Scientist: How does a minibinder grip a site where lysines and arginines surround small nonpolar patches? The target is an HTH marR-type domain-containing protein from Alteromonadales.

Target sequence: MKIDLATFLPYQLTNVATRVSNDFAEVYQTKYGLNIPQWRILANLAQYGQSNAKDLCTQANMDKSTVSRAVKVLIDKGLVRSELNEQDKRAALLVLSQVGQNLYENIAPDALNWEKQLLSTLTNEEYEVLVSIFEKLNNKLKA

Starting binder, 65 residues: GPEIDVAAFRAGDHKEKGDMAWPYVFDLIIMGELPEADAERYDQYIDDFDDSGLIRAAEEILAAQ

Backbone model:
Amino acid sequence: MKIDLATFLPYQLTNVATRVSNDFAEVYQTKYGLNIPQWRILANLAQYGQSNAKDLCTQANMDKSTVSRAVKVLIDKGLVRSELNEQDKRAALLVLSQVGQNLYENIAPDALNWEKQLLSTLTNEEYEVLVSIFEKLNNKLKA
Amino acid sequence: GPEIDVAAFRAGDHKEKGDMAWPYVFDLIIMGELPEADAERYDQYIDDFDDSGLIRAAEEILAAQ
Repeated sequence: MKIDLATFLPYQLTNVATRVSNDFAEVYQTKYGLNIPQWRILANLAQYGQSNAKDLCTQANMDKSTVSRAVKVLIDKGLVRSELNEQDKRAALLVLSQVGQNLYENIAPDALNWEKQLLSTLTNEEYEVLVSIFEKLNNKLKA
Repeated sequence: GPEIDVAAFRAGDHKEKGDMAWPYVFDLIIMGELPEADAERYDQYIDDFDDSGLIRAAEEILAAQ
């Protein structure tokens, strides 16, 4: 029995996700000088308001070395800052600075427009099925 | 500054120690609470995925306190 990689779901998902991420990166790399890990951290901090390094690994689906390098660059650029969590000193809090928030707000409309253009190849029905498929797979794997 | 649950860290197996050491050491690095030479050396352990190095780093930090 042999796996046909072209139709094996893990490889199909990885290939599409990589192509999506690389094409999307054009939105923020050329104009704002961010790489993919840096953008992912900015976006997750914008979504959650704050995070710690361990949770960023999970949220951004990135290993600790990649998170470490990206966070340090973002702090050096003044886009992210660290704070002591007075309620739990076992995890420093990472938040967007005001400059980081402003940058995110500049990128977000372009990101949403890019997404709209990508999704324009789908019918409304296809989009709804796609969302349902993601939900079903995520729920199966959560357990 | 950043803290670690010392009892849990010392009681943990290698994987558990590594999982605790990384965020502790990393938080101290980004908060600027380590001498620069130590921060640079420990940061290399993160880049190299060196959990044994990170565990030793956490022990060195605790011993200096």

Colleague: Every structure here, and every gain, loss or neutral result, is a computational estimate. Each design mutates the parent, the best binder so far.

Scientist: What do D27N and I30V do? In binder helix 2, D27 hydrogen-bonds to the backbone of target A92, and I30 touches target I75.

Colleague: Predicted binding is reduced. V30 keeps I75 and adds a backbone hydrogen bond to target S82, but N27 loses the bond to A92, which may be the cost.

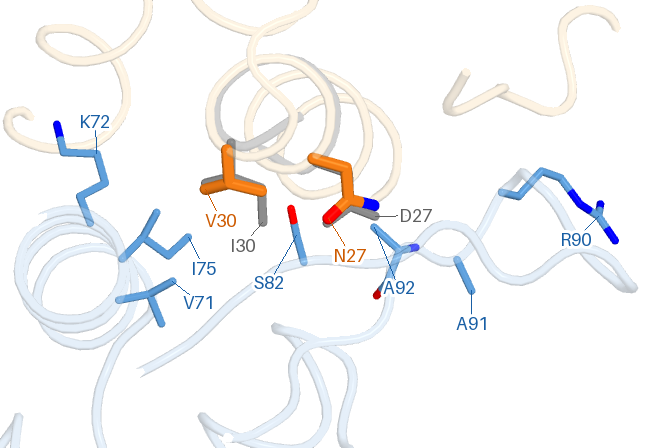
D27N and I30V, old side chains gray and new orange, with target I75, S82 and A92 in blue. Dashes in these pictures mark polar contacts in a single prediction; the text follows the consensus of the predictions, so the two can differ.

Scientist: And G1I with D47L? G1 grazes target L84 and K89, while D47 in helix 3 salt-bridges target R69.

Colleague: The predicted effect is strongly negative. I1 remains peripheral, and L47 merely rests against R69. Losing the charge pair probably hurts.

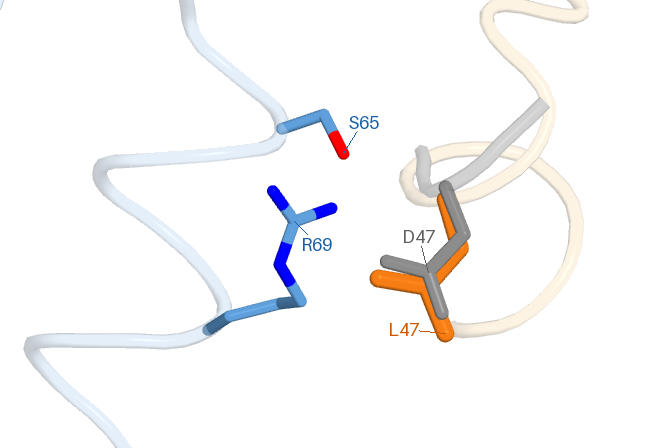
D47L beside target S65 and R69.

Scientist: What about P23L with D43H? P23 has no stable contact, and D43 salt-bridges target K72.

Colleague: Predicted binding is greatly improved, and this becomes the parent. L23 meets target K54, while H43 touches K72 without the bridge. Binder D19 gains a salt bridge to target K64, and binder W22 and I30 gain hydrogen bonds to target S68 and S82, respectively. Replacing proline may settle helix 2, though the mutations aren't separated here.

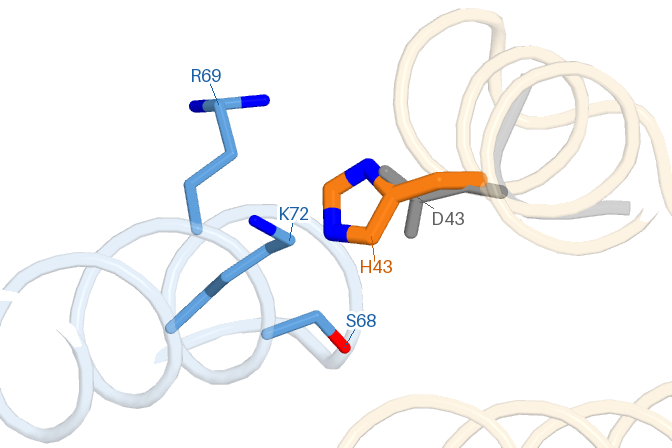
D43H with target S68, R69 and K72.

Scientist: How about F26K and I29L? F26 sits against target A53, S68 and V71; I29 skims target K72.

Colleague: Predicted binding is sharply reduced, and no reliable pose emerges. Burying lysine's charge in that largely nonpolar patch is a plausible cause.

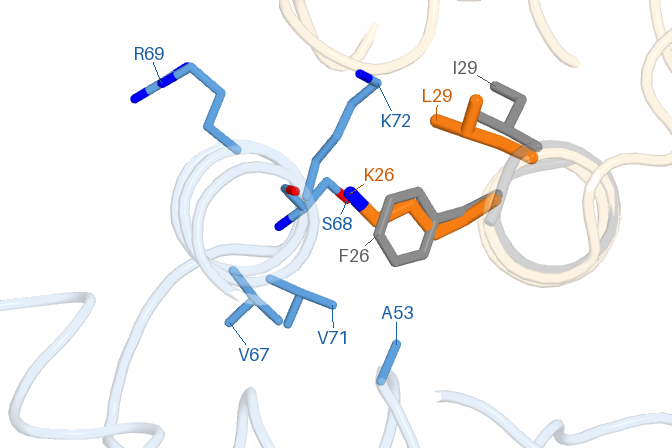
F26K and I29L laid onto the parent's pose, near target A53, S68, V71 and K72.

Scientist: D27L with I46Y? D27 bonds to target A92, and I46 in helix 3 holds target S65 through packing and a backbone hydrogen bond.

Colleague: The predicted effect is very negative, with no dependable pose to interpret. Leucine's side chain cannot hydrogen-bond, and tyrosine might crowd S65.

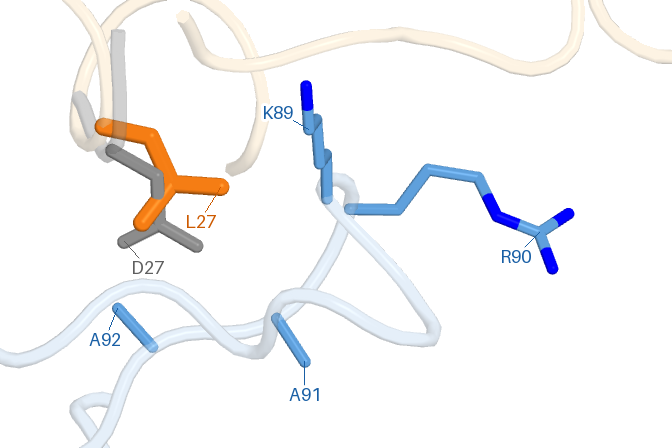
D27L by the target loop from K89 to A92.

Scientist: What of M31Y and F49G? M31 lies across target S82, E83, L84 and A92; loop residue F49 covers target D63 and S65.

Colleague: Predicted binding is much reduced. Y31 retains only L84, G49 has no lasting partner, and binder L23, I30 and I46 lose contacts. A rigid ring may fit where methionine lay only by shifting its neighbours.

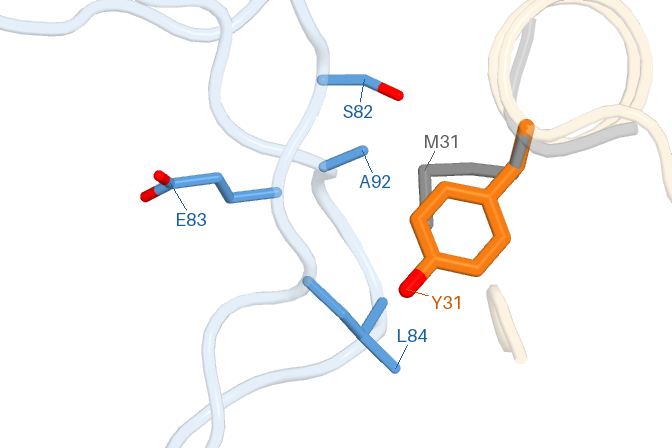
M31Y with target S82, E83, L84 and A92.

Scientist: Suppose that same methionine changes through M31R, alongside G1M at the loosely touching terminus?

Colleague: The predicted effect is negative. M1 stays marginal. R31 hydrogen-bonds to target S82 and touches L84 but gives up E83 and A92, suggesting that methionine's broad packing is worth more than the added bond.

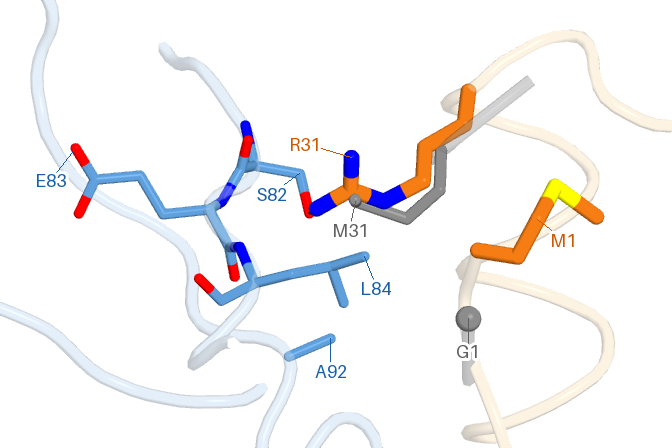
M31R and G1M, with target S82, E83, L84 and A92.

Scientist: And F49G with S52D? F49 touches target D63 and S65; binder S52, in helix 4, has no regular partner.

Colleague: Predicted binding is essentially unchanged, so the parent stays. Neither new residue engages the target steadily. F49 looks dispensable, which points toward M31Y in the earlier pair.

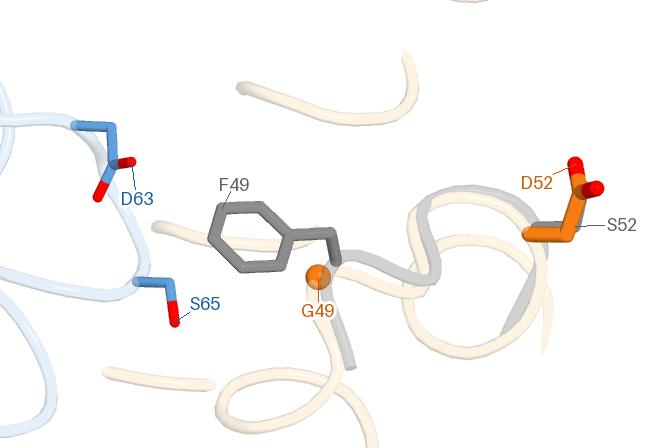
F49G and S52D, with target D63 and S65.

Scientist: What happens with G18W and L23Q in helix 2? G18 brushes target K64, and L23 leans on target K54.

Colleague: They have a large negative predicted effect. W18 lies against K64, binder D51 loses its salt bridge to that lysine, and Q23 makes only glancing contacts. Either the disturbed bridge or the missing leucine could be responsible.

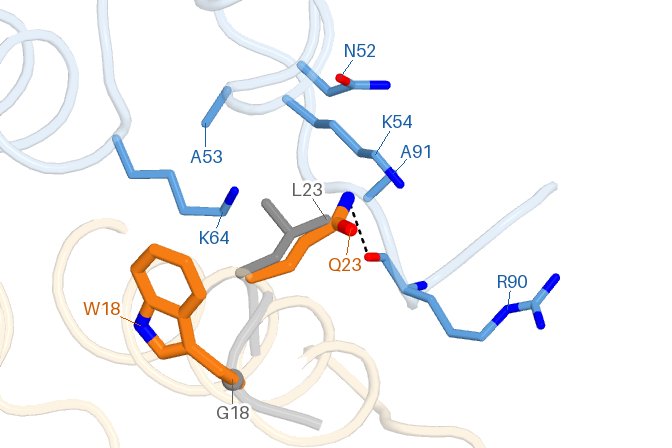
G18W and L23Q near target K54, K64, R90 and A91.

Scientist: E3R and A58V? Loop residue E3 pairs backbone to backbone with target K89, while A58 has no consistent contact.

Colleague: Predicted binding is reduced. R3 touches K89 without the hydrogen bond, and V58 adds no contact. A positive charge probably suits this basic target loop poorly.

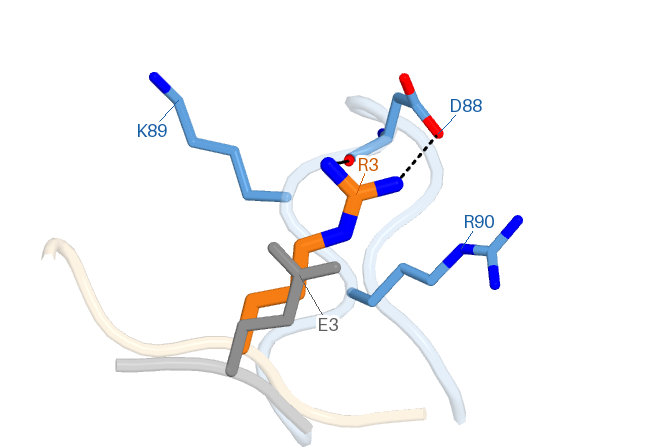
E3R beside target D88, K89 and R90.

Scientist: Then E3D with L23Q, at the contacts with target K89 and K54, respectively?

Colleague: The predicted effect is strongly negative. Yet D3 keeps the backbone bond and salt-bridges target R90, while Q23 hydrogen-bonds to R90's backbone. Those gains don't explain the drop, although both designs containing L23Q fare badly, suggesting that this position prefers a nonpolar side chain.

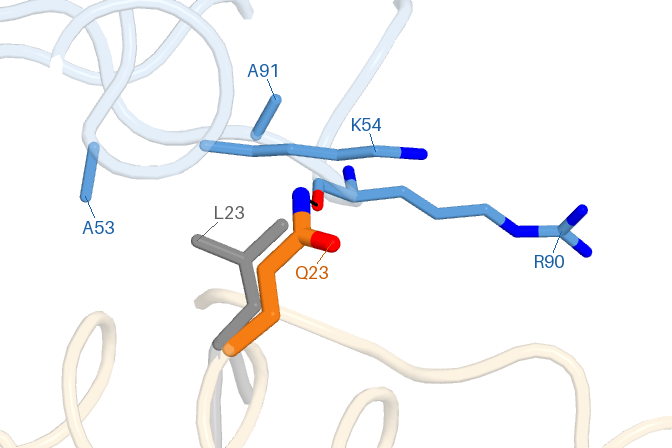
L23Q with target A53, K54, R90 and A91.

Scientist: What about E3V and D5Q? E3 holds target K89, and D5 salt-bridges target R90.

Colleague: Together they reduce predicted binding. V3 preserves the backbone bond and both new residues touch R90, but the bridge is gone. Removing acids beside a basic loop likely weakens the attraction.

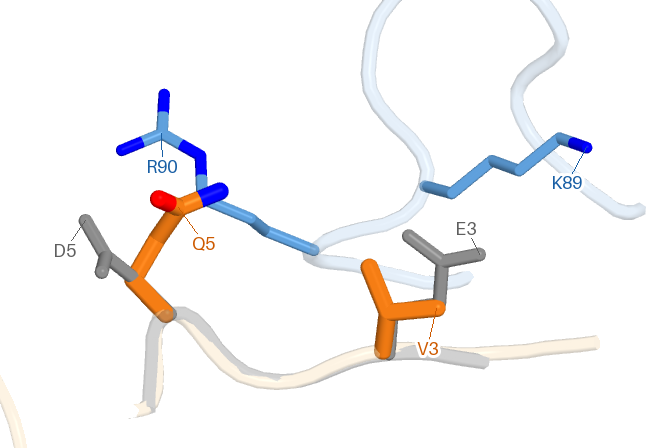
E3V and D5Q by target K89 and R90.

Scientist: And P2W with F26Y? P2 hardly reaches target L84 and K89; F26 occupies the target's A53, S68 and V71 patch.

Colleague: Predicted binding is greatly reduced, and the pose is uncertain. The patch may not tolerate even an added hydroxyl, but the tryptophan could also contribute.

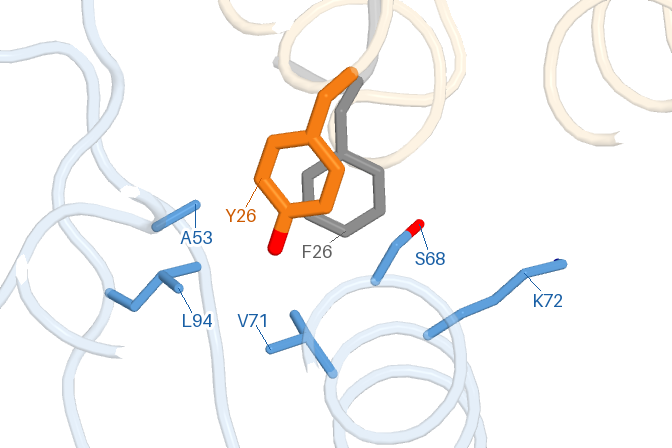
F26Y among target A53, S68, V71 and L94.

Scientist: L23A and D27A? These residues touch target K54 and bond to target A92, respectively.

Colleague: Here the predicted effect is heavily negative. A23 loses steady contact, and A27 only grazes A92. Alanine seems too short to replace the packing, and its side chain offers no hydrogen bond.

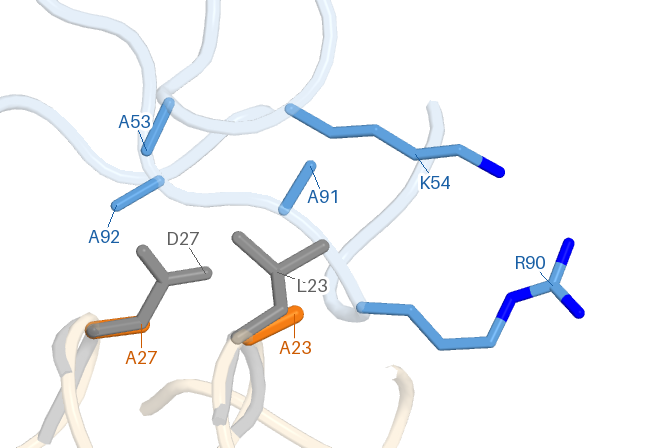
L23A and D27A with target K54, A91 and A92.

Scientist: How do G1M and W22F fare? G1 is peripheral, whereas W22 contacts target A53, K54, C57 and K64 and hydrogen-bonds to S68.

Colleague: Predicted binding is reduced. M1 still scarcely touches, and F22 keeps only A53 and K64. Phenylalanine lacks the indole's breadth and NH donor, which probably accounts for the loss.

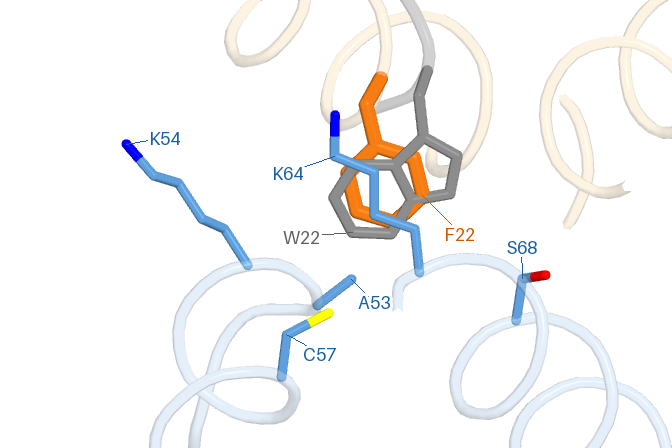
W22F with target A53, K54, C57, K64 and S68.

Scientist: D27S with F49G? D27 bonds to target A92, and F49 rests on target D63 and S65.

Colleague: The predicted effect is positive, making this the parent. S27 keeps the backbone bond and also touches target A91, binder I30 gains target A92 and L94, and G49 has no stable contact. Since F49G was neutral alongside S52D, serine is the likelier contributor, perhaps letting the helix sit closer.

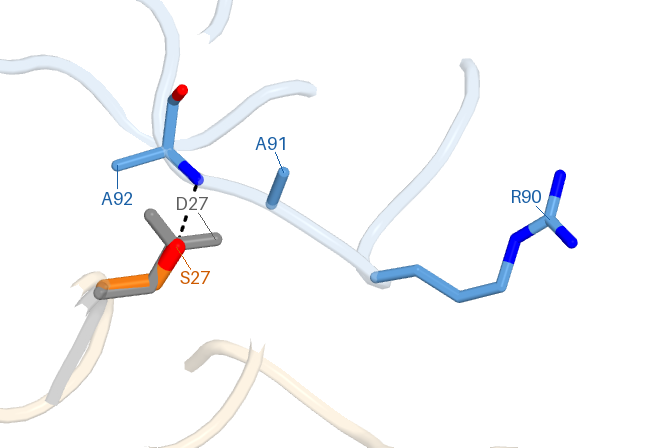
D27S beside target R90, A91 and A92.

Scientist: And D13N with H43D? Loop residue D13 has no steady partner, and H43 now only brushes target S68 and K72.

Colleague: Predicted binding is about the same, so neither is kept. N13 remains unengaged, and D43 restores the K72 salt bridge. Position 43 apparently accepts either residue, suggesting that P23L drove the earlier gain.

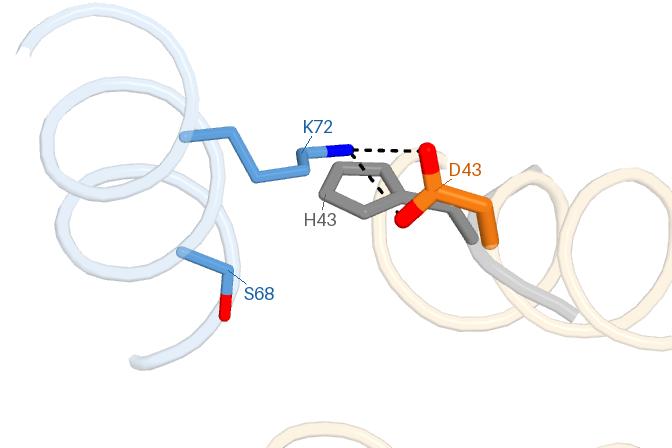
H43D with target S68 and K72.

Scientist: Which design is best overall?

Colleague: The one carrying P23L, D27S, D43H and F49G. Its predicted binding is greatly improved over the start, with a confidently modelled interface: GPEIDVAAFRAGDHKEKGDMAWLYVFSLIIMGELPEADAERYHQYIDDGDDSGLIRAAEEILAAQ

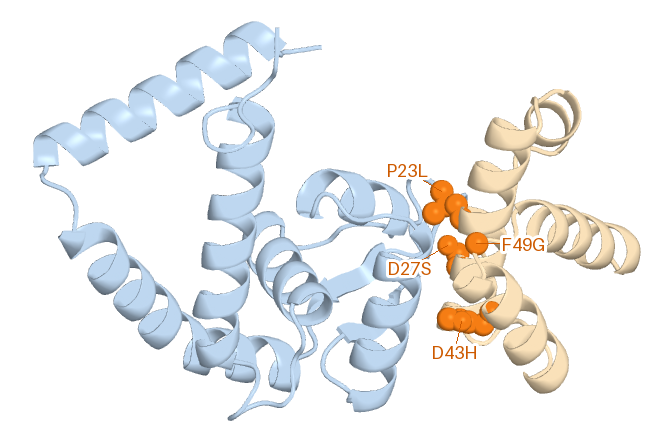
The final complex, target pale blue and binder pale orange, with side chains changed from the start as orange spheres.

Scientist: So what does this target want from a binder?

Colleague: The predictions favor an interface carried by binder helix 2: tryptophan at 22 for packing and a hydrogen bond, leucine at 23, phenylalanine at 26, isoleucine at 30 and flexible methionine at 31. Position 27 does best with a small side chain that hydrogen-bonds to the backbone of target A92.

Around that core they favor acids, with binder D19 and D51 facing target K64, D47 facing target R69, and E3 and D5 near the target's basic loop. Positions 43 and 49 look tolerant. They disfavor polar groups at 26, glutamine or alanine at 23, tyrosine or arginine at 31, and losing the bond at 27, though paired mutations make each of these preferences an inference.